# Mutating a nanobody against Lrp

The target was the leucine-responsive regulatory protein Lrp from Sulfolobales.

Target sequence: MSDKRRVEIDTVDKKLLMELLRDSRVSLRRLAEEMNVSPATLHNRLLRLMQEGVVKGFIALLDYTKLGYSLTSIIMAKVDGKHLVEFEKEISNYDNVIAVYDIVGEYDVAIVAKFRSVEDLDNFLKNLLKNPKVERTHTSIVLNVVKEDPRIRVI

Starting nanobody, numbered sequentially along the chain: EVQLQASGGGFVQPGGSLRLSCAASGYTLGRVGVGWFRQAPGKEREFVSAISNSWFDSTYYADSVKGRFTISRDNSKNTVYLQMNSLRAEDTATYYCAPVVIQYIDELLKYYNYWGQGTQVTVSS

This is the structural model for those sequences.
């Protein structure tokens, strides 16, 4: 979903979002008391923030290396311009792909993906290169994941 | 405030089926969870079923309706459905739909101020 419309948020919205980023299991009742608003107010604000696309959902954060995903790769792809959007949709549906960016420059798409083994990475790359929409690729194998955190600090 | 419109109720014999619809205009139902609730005369409103936002599409059911009711979403029509099969007299109630955040659904029941008109389901015993 590429809805880029800015959403206006106020001090209550900001505090709610900051608390959810700290711990999304926070009690809305307790937070409402701290903020001197009703729990209904916070609940309605959260519904609005979800409807506007600011809050997309709630998930656990996992360390995939501990689950056997020992390899991370950054894969750049040059794609035939007529097929760029179609390619981006196809690659976004791979379970092991965590990010797909439409970029400018020498390459059109940057892909971040996790793999269990060198063999799995090799198979992924071979399949990518067999795709007739793909002109060329450049693959960087990540040596260490120093930081991988979907959060930014919200003021 | 956004109100979701429940429809599709009616009179049905025990064992029969109905499909309820929950729709909105100007509100994207795929971005939030949608819950179905019901209230019989003289009783408290109770949870029936919910579907999470389209990211997860997880479904939830009250024990009393599991195996008989199915919730589903059609994003192209911006509509959530509740298929009710094997209806019983105790399913007689006014049915409502509302936007929900699954993680906080118990607070929705306590603090949500406006449920709209709902749709009547009557199962003749």
């Amino acid at each position: 979903m590429s809805d880029k419309r800015r959403v206006e948020i106020d001090t209550v919205d900001k505090k709610l979002l900051m608390e959810l980023l700290r711990d999304s299991r926070v009690s809305l009742r307790r937070l409402a008391e701290e903020m001197n608003v009703s729990p209904a107010t916070l609940h309605n604000r959260l519904l609005r923030l979800m409807q506007e696309g600011v809050v997309k959902g709630f998930i656990a954060l996992l360390d995939y290396t501990k689950l056997g995903y020992s390899l991370t790769s950054i894969i750049m792809a040059k794609v035939d311009g007529k097929h760029l959007v179609e390619f981006e949709k196809e690659i976004s549906n791979y379970d092991n792909v965590i990010a797909v960016y439409d970029i400018v420059g020498e390459y059109d798409v940057a892909i971040v993906a996790k793999f269990r083994s060198v063999e799995d990475l090799d198979n992924f790359l071979k399949n990518l290169l067999k795709n007739p929409k793909v002109e060329r690729t450049h693959t960087s194998i990540v040596l260490n994941v120093v930081k991988e955190d979907p959060r930014i600090r919200v003021i | 405030e956004v109100q979701l419109q429940a429809s599709g109720g009616g009179f049905v014999q025990p064992g029969g089926s109905l499909r309820l619809s929950c729709a909105a205009s100007g509100y994207t139902l795929g971005r939030v969870g949608v819950g179905w609730f019901r209230q019989a005369p003289g009783k408290e409103r109770e949870f029936v079923s919910a579907i999470s936002n389209s990211w997860f599409d997880s479904t939830y059911y009250a024990d009393s309706v599991k195996g008989r009711f199915t919730i589903s979403r059609d994003n192209s029509k911006n509509t959530v459905y509740l298929q009710m099969n094997s209806l019983r007299a105790e399913d007689t109630a006014t049915y409502y739909c509302a936007p929900v955040v699954i993680q906080y659904i118990d607070e929705l029941l306590k603090y949500y101020n406006y449920w709209g008109q709902g749709t009547q389901v009557t199962v003749s015993s």

All structures and binding outcomes were computed predictions, and none was measured.

## Trp for Asn53, His for Tyr104, Pro for Leu108

Modeled first were tryptophan in place of the binder's Asn53, histidine in place of Tyr104 and proline in place of Leu108, which appeared to impair binding severely. No reliable pose emerged. Originally, Asn53 in CDR2 and Tyr104 in CDR3 had hydrogen-bonded to target backbone, while Leu108 lay against target His43. The starting design remained the incumbent, or best so far.

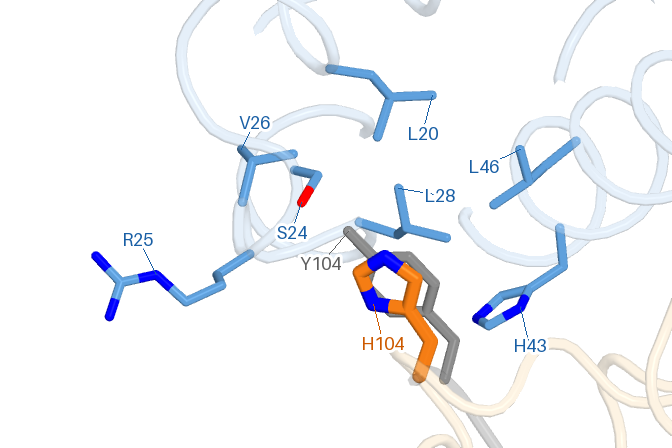
Histidine in place of Tyr104 near target Val26, Leu28 and Leu46, with the old side chain gray, the new one orange and target residues blue. Here and below, any dashes link polar atoms that lie close in one sampled model; the text goes by what most predictions agree on, which may be fewer bonds.

## Phe for Leu108

Phenylalanine in place of Leu108 produced tighter predicted binding, and this variant became the incumbent. Both side chains packed against target His43. Aromatic rings can pair well with histidine, but the contacts alone did not explain the gain.

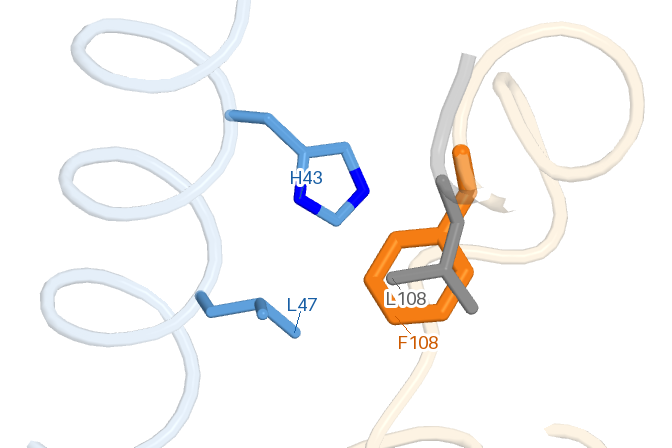
Phenylalanine in place of Leu108, with target His43 and Leu47.

## Arg for Trp55

Next came arginine in place of Trp55 in CDR2, and predicted binding held. Packing against target Lys56, Gly57 and Ile59 gave way to a salt bridge with target Asp95, perhaps an even trade. The mutation was not kept.

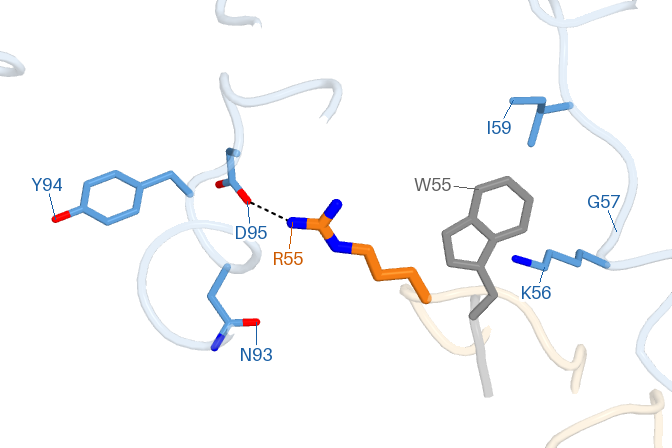
Arginine in place of Trp55, with target Lys56, Ile59 and Asp95.

## His for Tyr27, Phe for Gln103, Leu for Phe108

With histidine in place of Tyr27, phenylalanine in place of Gln103 and leucine in place of Phe108, the complex showed greatly impaired predicted binding and no dependable pose. Tyr27 in CDR1 had rested on target Gln51, and Gln103 had made a hydrogen bond to the backbone of target Ser24 that phenylalanine could not supply. The incumbent stayed.

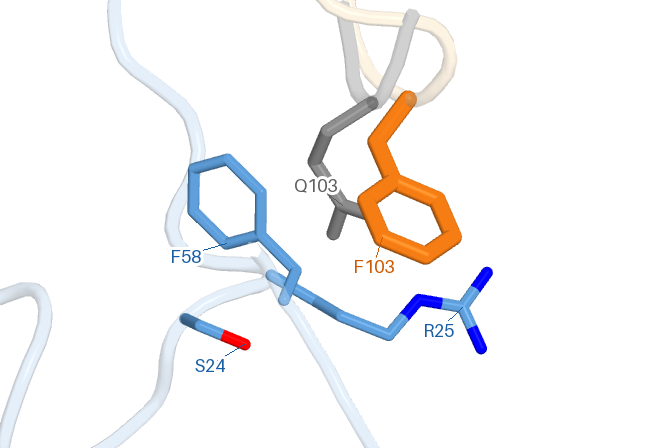
Phenylalanine in place of Gln103, with target Ser24, Arg25 and Phe58.

## Arg for Trp55, Val for Phe108, Glu for Tyr111

With arginine in place of Trp55, valine in place of Phe108 and glutamate in place of Tyr111, predicted affinity rose, giving a new incumbent. Val108 packed on target Pro39 as well as His43. Glu111 kept tyrosine's contact with Pro39 and added a salt bridge to target Arg29 and a hydrogen bond to the backbone of target Ala40. Binder Val101 also gained a backbone hydrogen bond to His43.

Arg55 only grazed the target and had made little difference alone, so the CDR3 pair was the likelier source of the gain.

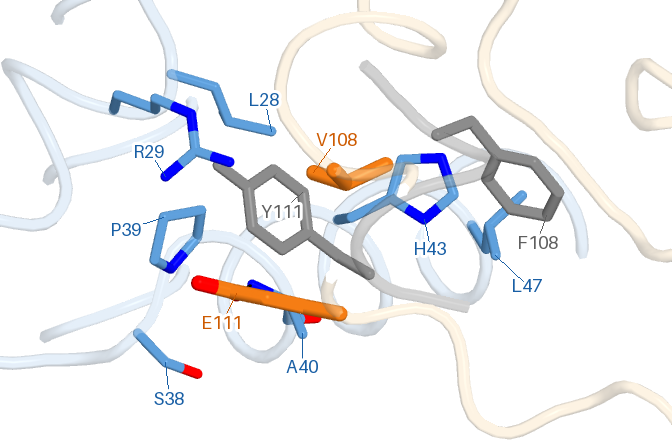
Glutamate in place of Tyr111 and valine in place of Phe108, with target Arg29, Pro39, Ala40 and His43.

## Asp for Asn113

Against the incumbent, aspartate in place of Asn113 was predicted to be about equivalent and was not kept. Neither side chain at this CDR3 position touched the target consistently.

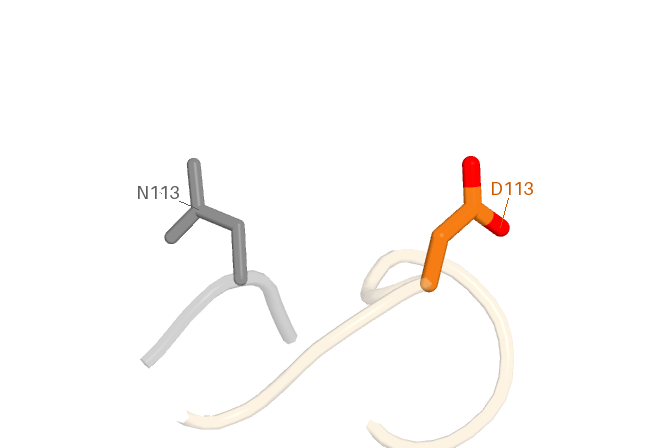
Aspartate in place of Asn113, with the old binder laid onto the new pose and no target residue near enough to draw.

## Gln for Val32, Asn for Val100, Trp for Tyr104

Glutamine in place of Val32, asparagine in place of Val100 and tryptophan in place of Tyr104 were modeled together and appeared to impair binding severely, leaving no credible pose. Val32 in CDR1 had packed on target Leu47, which Val100 had brushed. Polar amides may have suited that leucine poorly, but Tyr104 changed too. The incumbent stood.

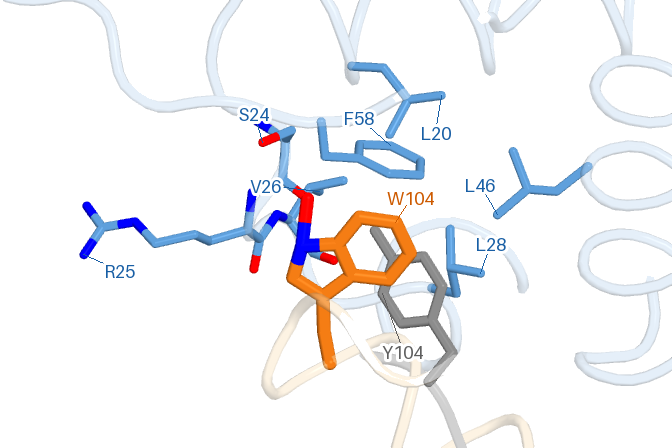
Tryptophan in place of Tyr104, with target Val26, Leu28 and Leu46.

## Asp for Phe56, Phe for Gln103, Ile for Glu111

Aspartate in place of Phe56, phenylalanine in place of Gln103 and isoleucine in place of Glu111 produced weaker predicted binding and were dropped. Asp56 lost the ring's packing on target Gly57 and Ile59. Phe103 and Ile111 still packed against the target but gave up their predecessors' polar bonds, and binder Glu107 lost contacts with target Ser27 and Leu28. Any of these losses could have contributed.

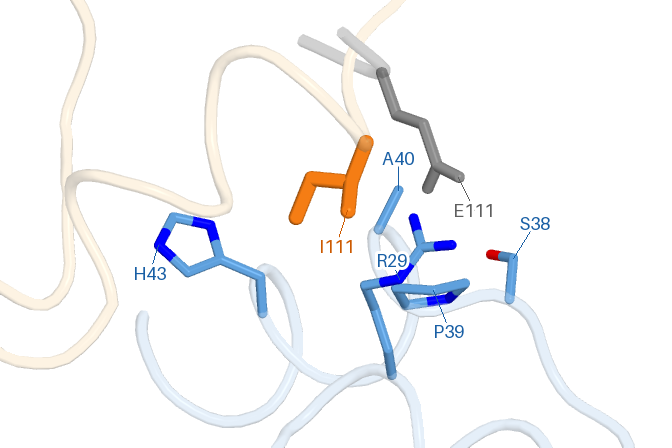
Isoleucine in place of Glu111, with target Arg29, Pro39 and Ala40.

## Thr for Arg31, Ala for Tyr104, Pro for Glu107

For threonine in place of Arg31, alanine in place of Tyr104 and proline in place of Glu107, predicted binding worsened sharply, with no trustworthy pose. Arg31 had hydrogen-bonded to the backbone of target Gln51, and Glu107 to that of target Leu28 and Arg29. Proline could not reproduce those bonds, nor alanine fill tyrosine's space. The incumbent remained.

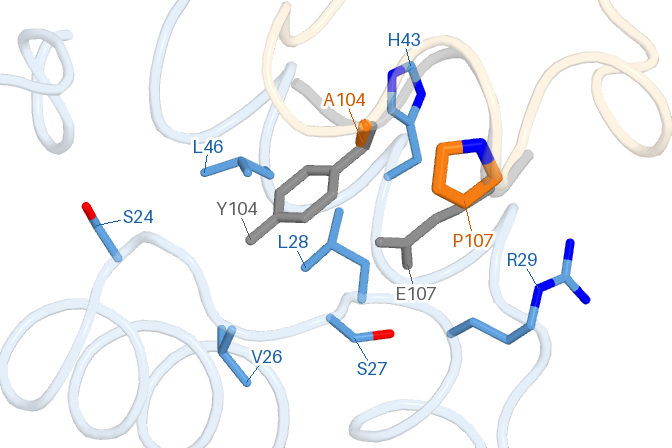
Alanine in place of Tyr104 and proline in place of Glu107, with target Val26, Leu28 and Arg29.

## Gly for Thr28, Phe for Tyr104, Pro for Val108

Following the introduction of glycine in place of Thr28, phenylalanine in place of Tyr104 and proline in place of Val108, the complex showed much poorer predicted binding. Gly28 lost threonine's hydrogen bonds to target Gln51. Phe104 still packed on target Leu28 and Leu46 but, lacking a hydroxyl, no longer bonded to the backbone of target Val26. Pro108 left target Pro39 and His43 for Arg29. The effects could not be separated, and all three were discarded.

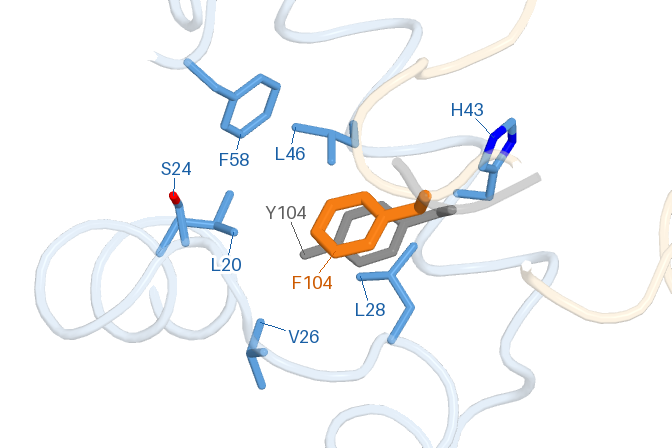
Phenylalanine in place of Tyr104, with target Leu20, Val26, Leu28 and Leu46.

## Gln for Tyr27

With glutamine in place of Tyr27, predicted affinity fell steeply, so tyrosine stayed. The ring had packed on target Gln51, which glutamine scarcely reached. Binder Val101 also lost its hold on target His43, suggesting that this CDR1 residue helped seat the whole nanobody.

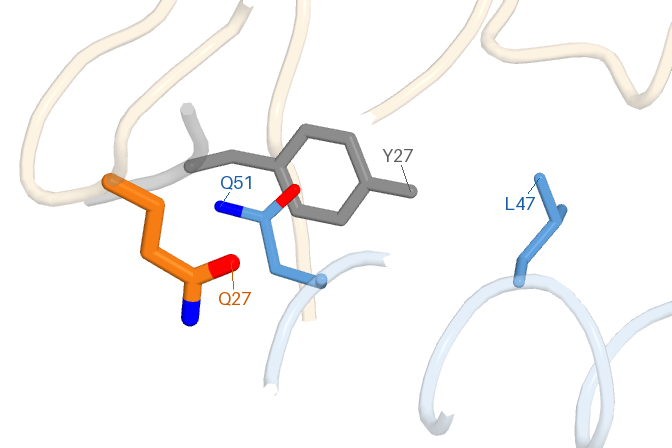
Glutamine in place of Tyr27, with target Leu47 and Gln51.

## Asp for Tyr114

Compared with the incumbent, aspartate in place of Tyr114 was about equal in predicted binding and was not adopted. A glancing contact with target Asn44 vanished, as did the salt bridge from binder Glu111 to target Arg29, suggesting that neither was essential.

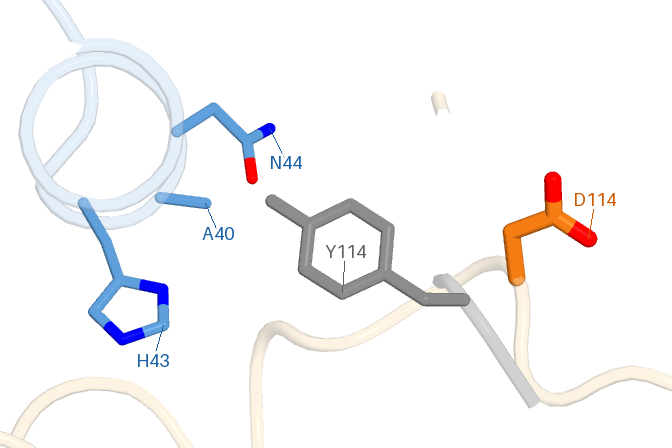
Aspartate in place of Tyr114, with target Ala40, His43 and Asn44.

## Asn for Thr28, Pro for Ile102, Ile for Tyr112

Modeled here were asparagine in place of Thr28, proline in place of Ile102 and isoleucine in place of Tyr112, which appeared to enhance binding and gave a new incumbent. Asn28 kept only the backbone hydrogen bond to target Gln51, and neither Pro102 nor Ile112 made steady contact. Binder Asn53 gained packing on target Met50, while Glu111 lost its salt bridge. Proline may have stiffened CDR3 usefully, but the contacts offered no clear explanation.

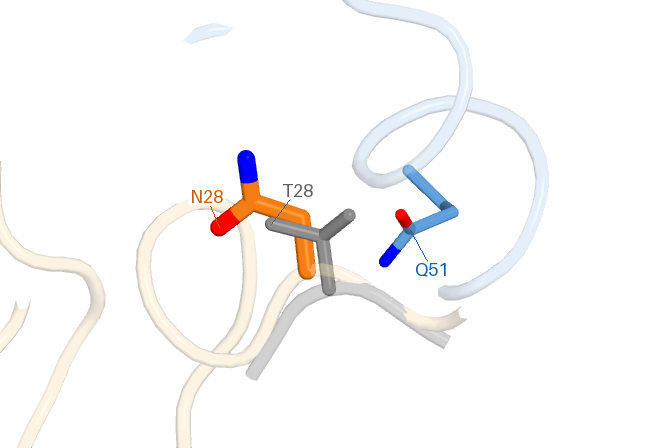
Asparagine in place of Thr28, with target Gln51.

## Arg for Tyr27, Pro for Asp106, Lys for Glu111

Arginine in place of Tyr27, proline in place of Asp106 and lysine in place of Glu111 produced weaker predicted binding and were set aside. Arg27 still packed on target Gln51, and Pro106 lost only a faint contact with target Arg29. Lys111 gave up the hydrogen bond to target Ala40, plausibly because lysine cannot accept one from a backbone amide.

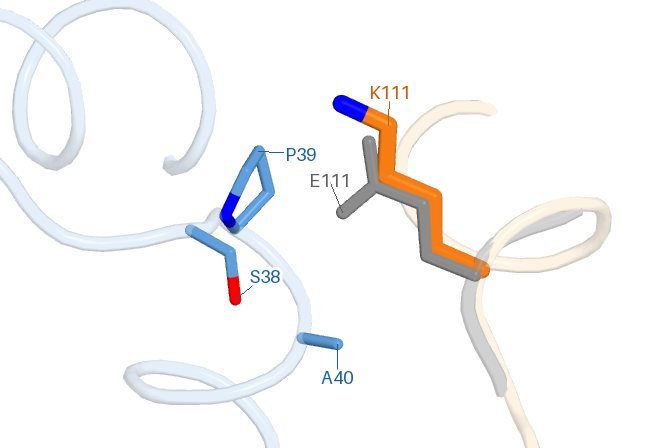
Lysine in place of Glu111, with target Ser38, Pro39 and Ala40.

## Trp for Tyr27, Val for Asn53, Thr for Glu111

With tryptophan in place of Tyr27, valine in place of Asn53 and threonine in place of Glu111, modeled binding worsened, and the incumbent stayed. Trp27 packed on target Leu47 as well as Gln51, but Val53 lost the hydrogen bond to the backbone of target Lys56. Thr111 still bonded to target Ala40 but no longer packed on Pro39. No single cause was isolated.

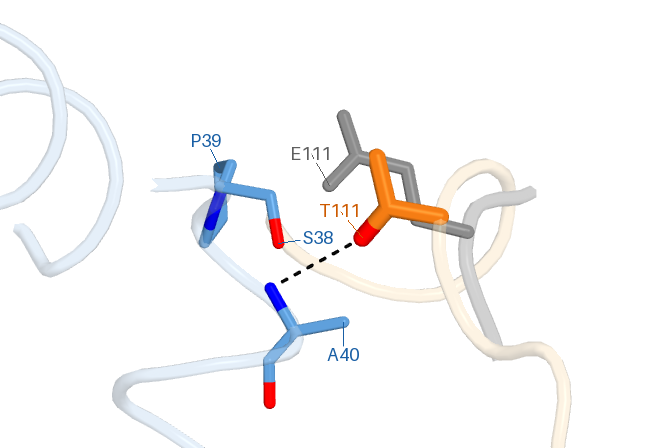
Threonine in place of Glu111, with target Ser38, Pro39 and Ala40.

## Trp for Tyr104

Following the introduction of tryptophan in place of Tyr104 alone, the complex showed impaired predicted binding, and tyrosine was retained. The indole kept a hydrogen bond to target Val26 and extended the packing from Leu28 and Leu46 to Leu20 and Phe58. The contacts therefore did not explain the loss; perhaps the larger ring fitted the pocket less comfortably.

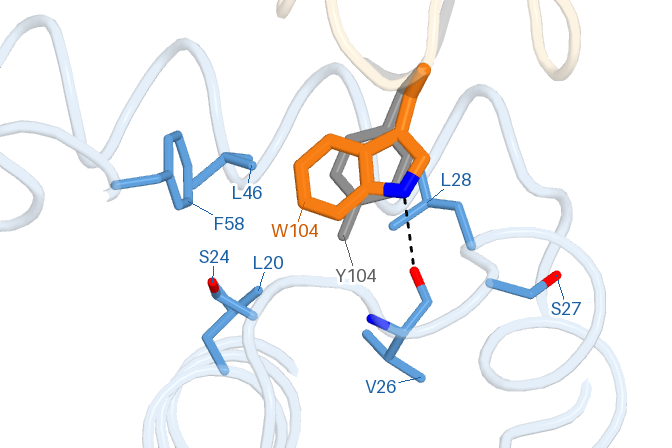
Tryptophan in place of Tyr104, with target Leu20, Val26, Leu28, Leu46 and Phe58.

## Phe for Asn53

With phenylalanine in place of Asn53, predicted affinity fell, so asparagine stayed. The ring packed on target Met50 and Gly57 but could not hydrogen-bond to the backbone of Lys56, and binder Phe56 lost its packing on target Gly57 and Ile59. A small polar side chain apparently suited this spot better.

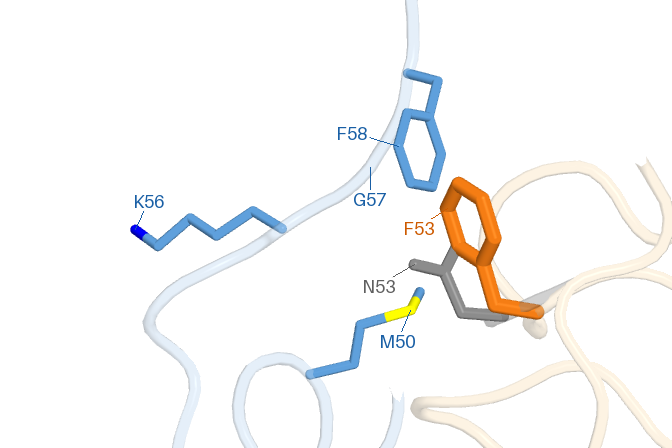
Phenylalanine in place of Asn53, with target Met50, Lys56 and Gly57.

## Lys for Arg55

Set against the incumbent, lysine in place of Arg55 was roughly equivalent in predicted binding and was not kept. Arginine had sat near the like charge of target Lys56, which lysine barely reached; the exchange preserved the positive charge.

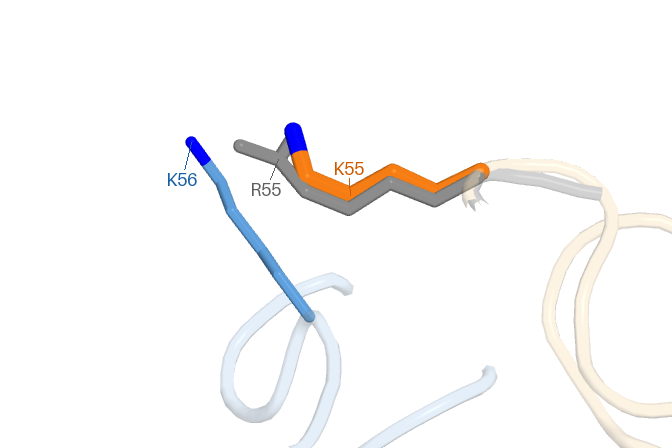
Lysine in place of Arg55, with target Lys56.

## The final design and what the predictions favored

The best design carried Asn28, Arg55, Pro102, Val108, Glu111 and Ile112. It had a confidently modeled interface and was predicted to bind far better than the start.

Final sequence: EVQLQASGGGFVQPGGSLRLSCAASGYNLGRVGVGWFRQAPGKEREFVSAISNSRFDSTYYADSVKGRFTISRDNSKNTVYLQMNSLRAEDTATYYCAPVVPQYIDEVLKEINYWGQGTQVTVSS

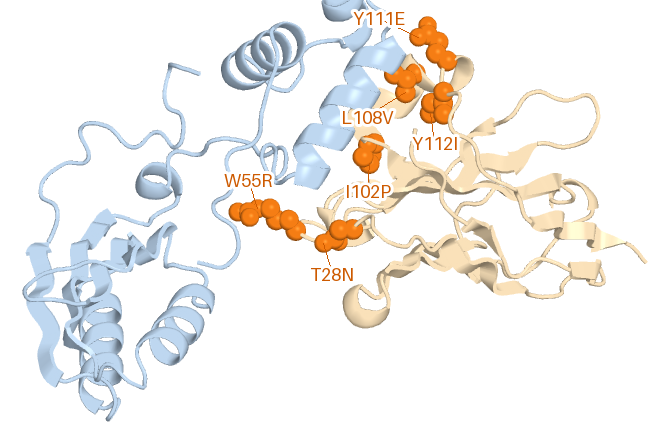
The final complex, with the target pale blue, the binder pale orange and side chains that differ from the start as orange spheres.

Single mutations gave the firmest lessons. The predictions favored tyrosine at binder position 27 against target Gln51, asparagine at 53 bonding to the backbone of target Lys56, and tyrosine at 104, packing on target Leu28 and Leu46 while bonding to the Val26 backbone. Position 108 did well with phenylalanine or, alongside other mutations, valine against target His43.

Less directly, the models favored hydrophobic Val32, Val101 and Phe56 on the target surface formed by Leu46, Leu47, Phe58 and Ile59, with Arg31, Gln103, Glu107 and Glu111 hydrogen-bonding to target backbone. Positions 55, 113 and 114 tolerated the changes tried.

The predictions argued against glutamine at 27, phenylalanine at 53 and tryptophan at 104, and every variant that replaced Tyr104 or put proline at 107 or 108 fared worse. Extra packing did not reliably help, and the salt bridge to target Arg29 appeared dispensable.